The target was a DUF930 domain-containing protein from Rhizobiaceae.

Target sequence: MIRPSRMLSAKVLSDPRSRKARKELALLSPPDQVEQLCGLEAMAQVGMWSETFRPDRIVAYAMADPQTNGNSFLAKGAALHSGRAWYALEFKCDLTEDRKKVVSFEFRVGEAIPREDWAEHNLPDEDTSVAPD

Starting nanobody, numbered sequentially along the chain: QVQLVESGGGLVQAGGSLRLSCAASGYPLLLYTVGWFRQAPGKEREGVAAMNGFLGNPLYADSVKGRFTISRDKGKNTVYLQMDSLKPEDTATYYCAAIRPLSRSGTYDHWGQGTQVTVSS

This is the structural model for those sequences.
């Protein structure tokens, strides 16, 4: 597990130009606030960590249901879309009590999920995604 | 909810340029990944370019890399597709679509109605 020392979503969301985004996030239910903010952090951290991964989507429920406990989100069986493939992803995300900021984050990018397994995990095929040809 | 409207399509000669716009209302595109897709008659829809709204990182299909540029204007809540060095095979209806970066289906679920691009030889 990689455990970055800096949270990336907080910096983007604190920008004055992000005021509408902060308001829209605050209107979500508490579970959705946790999911969406953790998803933004996960995208940012994977994208910053690697030049190889250019992530555009995450499915948190692909290979196992995530565990939400208060303001903690644990996804052991997530899938990350990058390029033309889905990759195994595990991440843990903890928010502040008010759910406005990520306070800790850790993740692991695993192997490419074999294409023959995508349907079993309800992972969409290339027809709705941008892929390098 | 998010509503997406494409504009900027038209007829252009090969080698020409067009700039498509995808204007959103309802939700800030900062919270979405936005993709451009195209579909020619008799062909399957294909992805052209995408941008993670939070980081602004662009992705391109190999067939358009170096010719097309995706960009955004946060103030206008708009994503653009600059299309240069257009070829007849770029003729298609172009759609913008959006998805939250973390979703349950992984499938783009907010779509515009499309704008026609026709490239004559």
């Amino acid at each position: 597990m990689i455990r970055p020392s800096r949270m990336l979503s907080a910096k983007v969301l604190s920008d004055p130009r992000s005021r509408k985004a902060r308001k829209e996030l605050a209107l979500l239910s508490p579970p959705d606030q946790v999911e969406q903010l953790c998803g933004l952090e996960a995208m940012a951290q994977v994208g910053m960590w690697s030049e190889t991964f250019r992530p555009d989507r995450i499915v948190a429920y692909a290979m196992a249901d995530p565990q939400t406990n208060g303001n903690s989100f644990l996804a052991k069986g997530a899938a990350l879309h990058s390029g033309r493939a889905w990759y195994a992803l595990e991440f843990k995300c903890d928010l502040t009590e008010d759910r406005k900021k990520v306070v800790s984050f850790e993740f692991r990018v695993g192997e490419a999920i074999p294409r023959e397994d995508w349907a079993e995990h309800n992972l969409p095929d290339e027809d709705t995604s941008v892929a390098p040809d | 909810q998010v509503q997406l409207v494409e504009s900027g399509g038209g007829l252009v000669q090969a080698g020409g340029s067009l700039r498509l716009s995808c204007a959103a209302s309802g939700y800030p595109l900062l919270l979405y990944t936005v993709g451009w897709f195209r579909q020619a008659p008799g062909k399957e829809r294909e992805g052209v370019a995408a941008m993670n709204g939070f980081l602004g990182n662009p992705l391109y299909a190999d067939s358009v890399k170096g010719r097309f540029t995706i960009s955004r204007d946060k103030g206008k809540n708009t994503v653009y597709l600059q299309m240069d060095s257009l070829k007849p095979e770029d003729t298609a209806t172009y759609y913008c679509a959006a998805i939250r970066p973390l979703s349950r289906s992984g499938t783009y679920d907010h779509w515009g109605q499309g704008t026609q691009v026709t490239v004559s030889s």

All structures and binding effects described here were computed rather than measured and, however plausible, remain predictions.

The first mutant changed the binder's alanine 50 to glutamate, leucine 59 to aspartate and arginine 100 to histidine, and was predicted to fall far below the starting design. Ala50 and Leu59 in CDR2 had rested on the target's Val130, Arg54 and Asp56, and Arg100 in CDR3 on its Gln36. No reliable complex emerged, though new acids near the target's Asp56 may have been repelled.

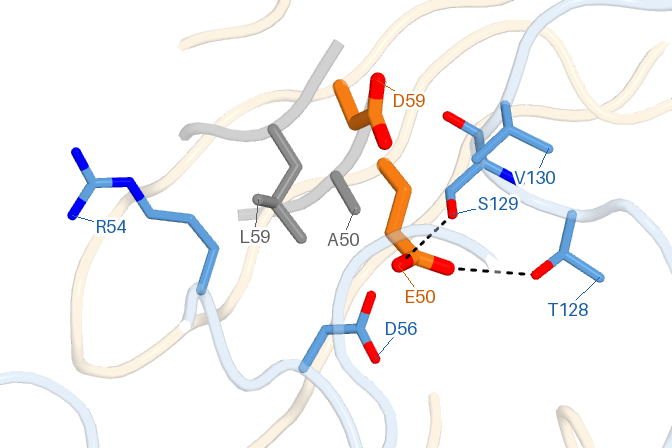
Leucine 59 to aspartate and alanine 50 to glutamate near the target's Arg54, Asp56 and Val130, with old side chains gray, new ones orange and target residues blue. Each close-up shows one of several predicted models, with close polar atoms joined by dashes; some don't hold up in repeat predictions, and the text doesn't count them.

The predicted effect of threonine 107 to glutamate, in CDR3, was an improvement. Thr107 had only grazed the target's Arg57 and Pro124, whereas glutamate packed against Pro124. The binder's Ser103 and Gly106 also gained backbone hydrogen bonds to the target's Ala60 and Asn122, suggesting a better-seated loop. This mutant became the best design so far.

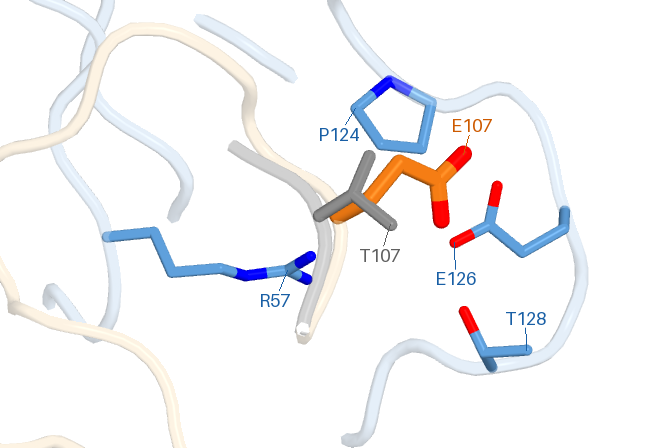
Threonine 107 to glutamate, with the target's Arg57 and Pro124.

Changing tyrosine 32 to proline, isoleucine 99 to valine and serine 105 to leucine made for a far worse predicted binder. Tyr32 in CDR1 had hydrogen-bonded to the target's Glu24, Ile99 had leaned on its Arg57, and Ser105 had made little contact. Proline cannot donate that bond and might have distorted CDR1, but the mutant could not be placed with confidence.

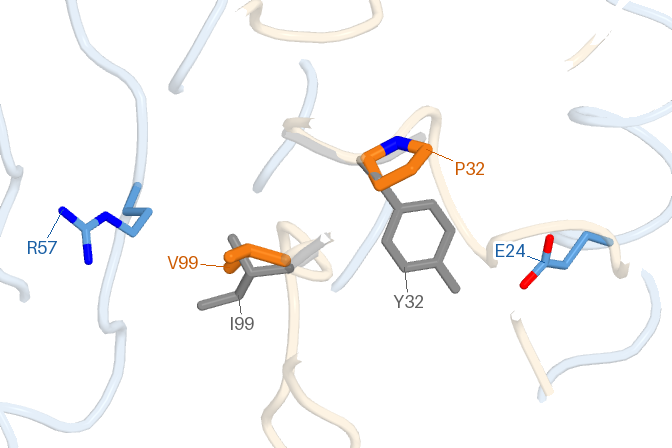
Isoleucine 99 to valine and tyrosine 32 to proline, laid onto the earlier pose beside the target's Arg57 and Glu24.

Phenylalanine 54 to valine, glutamate 107 to arginine and tyrosine 108 to arginine together greatly weakened modelled binding. Phe54 in CDR2 had covered a mostly nonpolar patch formed by the target's Ser9, Val12, Leu13, Leu40 and Ala44. The smaller valine reached Leu8 there but lost Ser9 and Leu13. Neither arginine kept a steady contact, perhaps because the target's Arg57 repelled them.

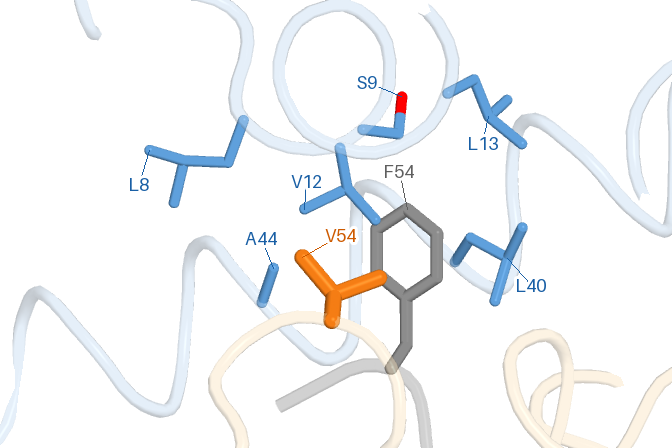
Phenylalanine 54 to valine among the target's Leu8, Ser9, Val12, Leu13, Leu40 and Ala44.

For leucine 31 to tryptophan, leucine 102 to threonine and arginine 104 to methionine, the prediction was much weaker binding than the best design so far. Leu31 had nestled among the target's Ala21, Glu24, Leu25 and Leu40, Leu102 had lain against its Glu35, Gly39, Ile58 and Ala60, and Arg104 had hydrogen-bonded to its Tyr61. With no dependable pose, crowding by tryptophan and lost packing from threonine remained guesses.

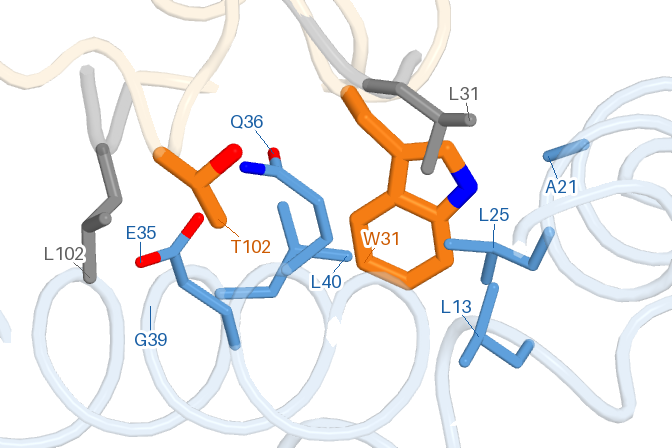
Leucine 31 to tryptophan and leucine 102 to threonine, laid onto the earlier pose near the target's Ala21, Leu25, Gly39 and Leu40.

The calculation placed leucine 31 to isoleucine, leucine 59 to isoleucine and serine 103 to asparagine far below the best design so far. Ile59 kept its partners, but Ile31 lost the target's Glu24, and CDR3 lost the backbone bonds to the target's Ala60 and Asn122. These modest losses only partly explained so large a drop.

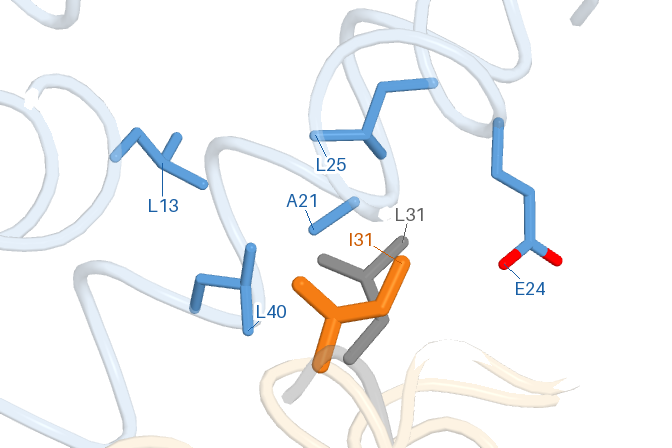
Leucine 31 to isoleucine, with the target's Ala21, Glu24, Leu25 and Leu40.

The computed effect of phenylalanine 54 to tryptophan, arginine 100 to leucine and arginine 104 to lysine was a large reduction in binding. Trp54 touched only Val12 of the target's nonpolar patch, suggesting that the bigger ring did not fit. Leu100 could not keep arginine's salt bridge to the target's Glu24, and Lys104 lay on its Tyr61 without the hydrogen bond.

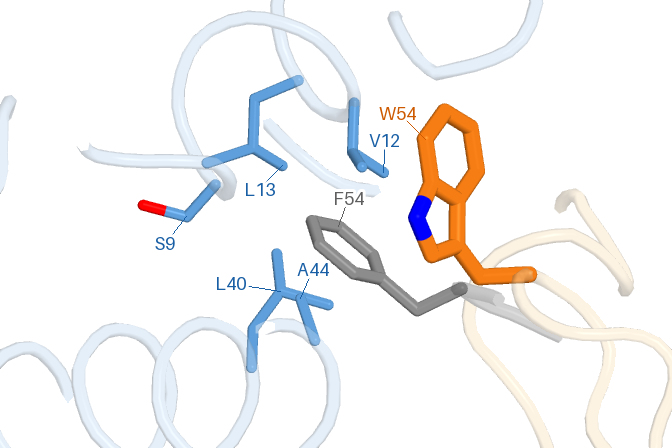
Phenylalanine 54 to tryptophan, with the target's Ser9, Val12, Leu13, Leu40 and Ala44.

Tyrosine 108 to phenylalanine, in CDR3, made for a worse predicted binder. Without its hydroxyl, the ring still met the target's Arg57 and added its Val130, while the binder's Phe54 slipped off the target's Ala44. The contacts offered no clear explanation.

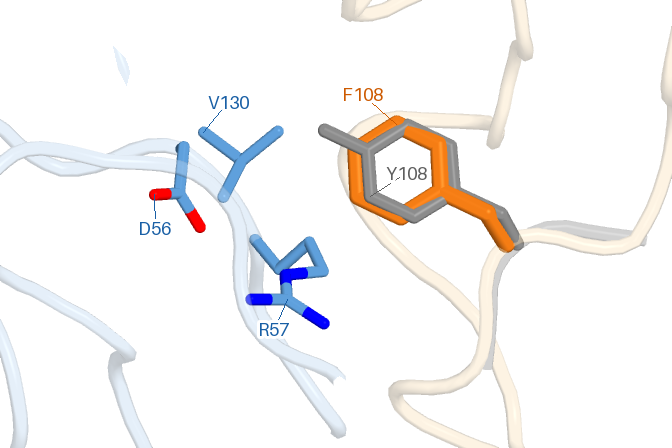
Tyrosine 108 to phenylalanine, with the target's Asp56, Arg57 and Val130.

Tyrosine 27 to tryptophan, phenylalanine 54 to tyrosine and leucine 59 to serine were expected to weaken binding sharply. Trp27 made fuller contact with the target's Glu24. Tyr54 hydrogen-bonded to the backbone of the target's Leu8 but left Ser9 and Leu13, and the short Ser59 lost the target's Arg54 and only brushed Asp56. The lost packing may have outweighed the gains.

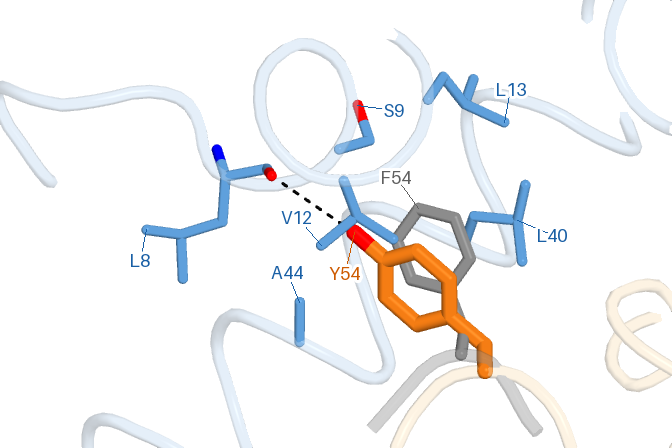
Phenylalanine 54 to tyrosine, with the target's Leu8, Ser9, Val12 and Leu13.

For serine 105 to glycine, in CDR3, the prediction was weaker binding. Both residues merely skimmed the target's Val59 and Asn122, but the binder's Leu31 and Arg100 lost their hold on the target's Glu24. Glycine's flexibility may have loosened the loop.

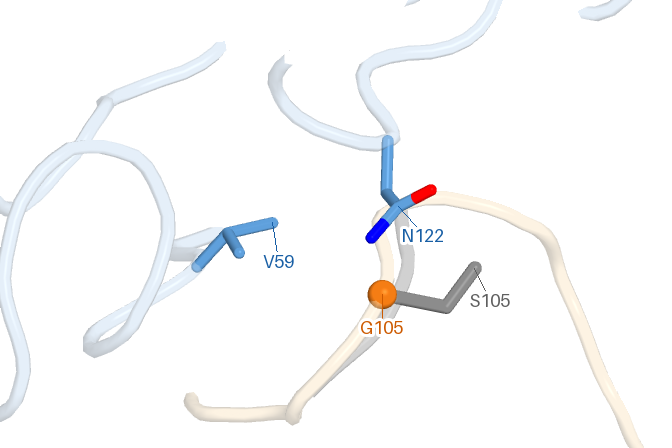
Serine 105 to glycine, with the target's Val59 and Asn122.

Modelling placed proline 101 to leucine, arginine 104 to lysine and tyrosine 108 to phenylalanine above the best design so far. Leu101 kept the backbone bond to the target's Ile58 and added nonpolar packing on its Met43. The binder's Asn52 and Arg100 gained hydrogen bonds to the target's Pro55 backbone and Gln36, respectively. However, Lys104 made no hydrogen bond to the target's Tyr61, Phe108 hardly reached its Arg57, and the backbone bonds to its Ala60 and Asn122 disappeared. Leu101 was a plausible source of the gain, since Phe108 alone had fared worse, but it was never tested separately. All three changes were carried forward.

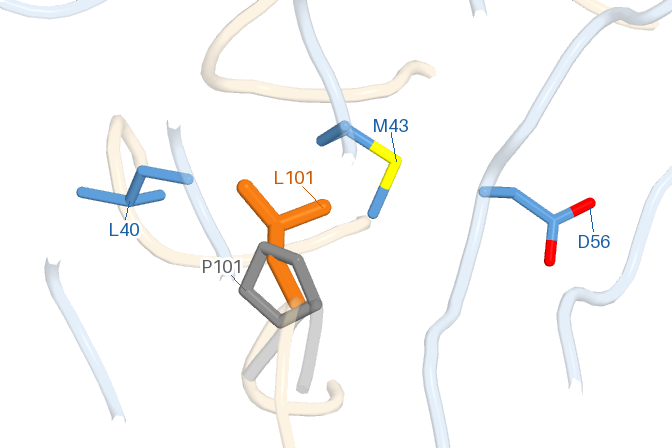
Proline 101 to leucine, with the target's Leu40, Met43 and Asp56.

The predicted effect of asparagine 52 to aspartate, in CDR2, was a reduction in binding. Aspartate lacks the amide donor that had bonded to the target's Pro55 backbone, and it sat against the target's Met43 and like-charged Asp56. CDR3 regained two backbone bonds, but the binder's Thr33, Leu59 and Ile99 all lost packing, possibly through that repulsion.

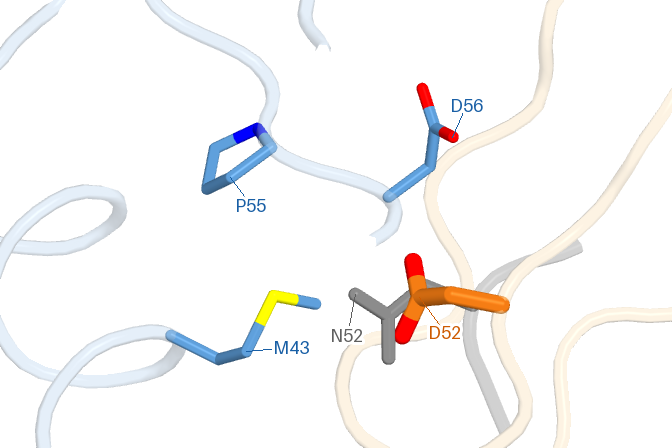
Asparagine 52 to aspartate, with the target's Met43, Pro55 and Asp56.

Asparagine 52 to phenylalanine, leucine 59 to lysine and glycine 106 to aspartate made for a far worse binder in the model. The original residues had all engaged the target's stretch from Arg54 to Arg57, Gly106 through a backbone hydrogen bond to Arg57. The mutant's position was uncertain, although a bulky ring at 52 or a positive charge near the target's Arg54 could have interfered.

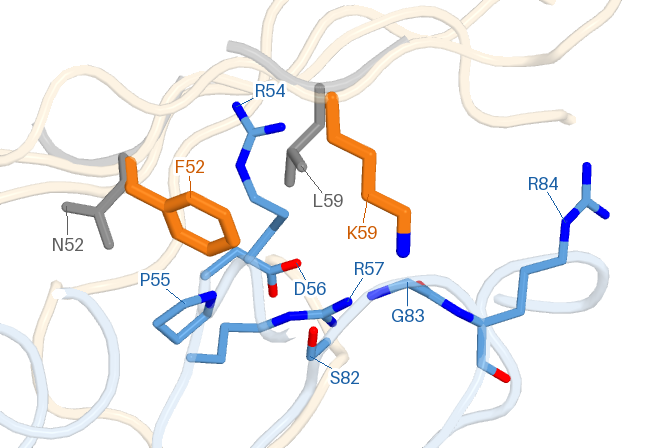
Leucine 59 to lysine and asparagine 52 to phenylalanine, laid onto the earlier pose near the target's Arg54, Pro55 and Asp56.

Tyrosine 27 to isoleucine, asparagine 52 to arginine and proline 58 to serine greatly weakened predicted binding. The binder's positions 27 and 58 made little contact before or after. Arg52 kept the bond to the target's Pro55 but brought its charge close to the target's Arg54, and the binder's Phe54 lost the target's Ser9 and Leu13. The long side chain may have shifted CDR2.

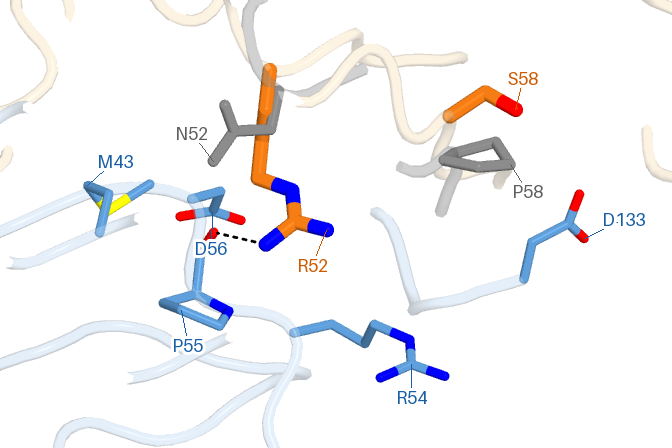
Asparagine 52 to arginine and proline 58 to serine, with the target's Arg54, Pro55, Asp56 and Asp133.

For asparagine 52 to leucine, the prediction was much weaker binding. Leucine packed on the target's Met43, Pro55 and Asp56 but could not hydrogen-bond, and CDR1 lost contacts with the target's Ser18, Lys20 and Ala21. Similar size apparently did not make up for the missing polar group.

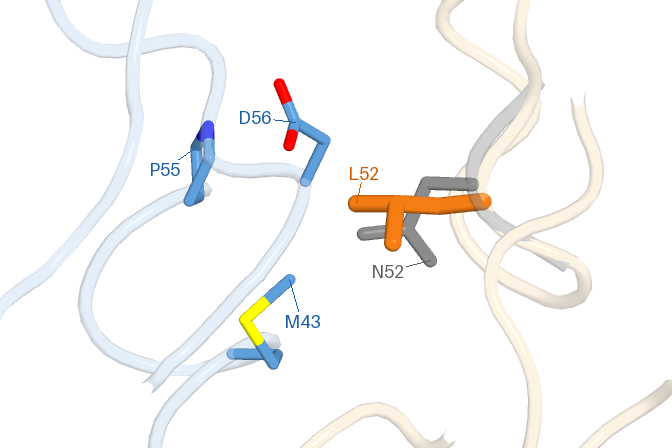
Asparagine 52 to leucine, with the target's Met43, Pro55 and Asp56.

The best design overall carried proline 101 to leucine, arginine 104 to lysine, threonine 107 to glutamate and tyrosine 108 to phenylalanine, all in CDR3. Its interface was modelled with confidence, and it was predicted to bind far better than the starting design.

Final sequence: QVQLVESGGGLVQAGGSLRLSCAASGYPLLLYTVGWFRQAPGKEREGVAAMNGFLGNPLYADSVKGRFTISRDKGKNTVYLQMDSLKPEDTATYYCAAIRLLSKSGEFDHWGQGTQVTVSS

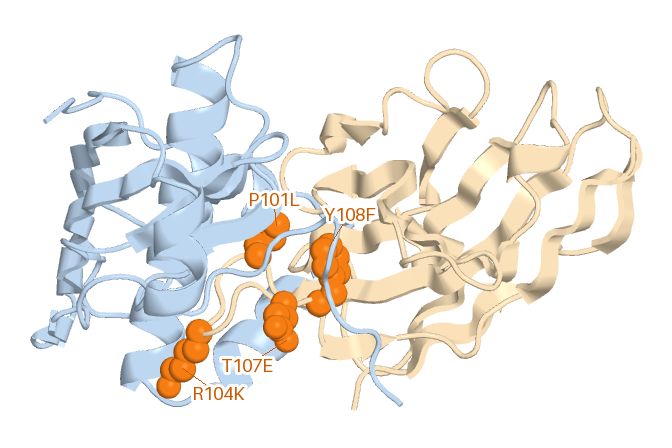
The final complex, with the target pale blue, the binder pale orange and the changed side chains as orange spheres.

The predictions favored well-fitted nonpolar side chains against the target's helices: the binder's Leu31 on Ala21, Leu25 and Leu40, Phe54 on Val12, Leu13 and Leu40, Leu101 on Met43, and Leu102 beside Gly39. Around these, they favored CDR3 backbone pairing with the target's Ile58, and the binder's Leu59 on Arg54 and Asp56, Arg100 bridging to Glu24, and Glu107 against Pro124. Binder position 52 did best with asparagine, a small, neutral donor to the target's Pro55 backbone. The predictions disfavored aspartate or leucine at 52, glycine at 105 and, on its own, phenylalanine at 108. Replacing Leu31, Phe54 or Leu59, or adding positive charge near the target's Arg54 and Arg57, also looked best avoided, although that evidence came only from mutants with several changes.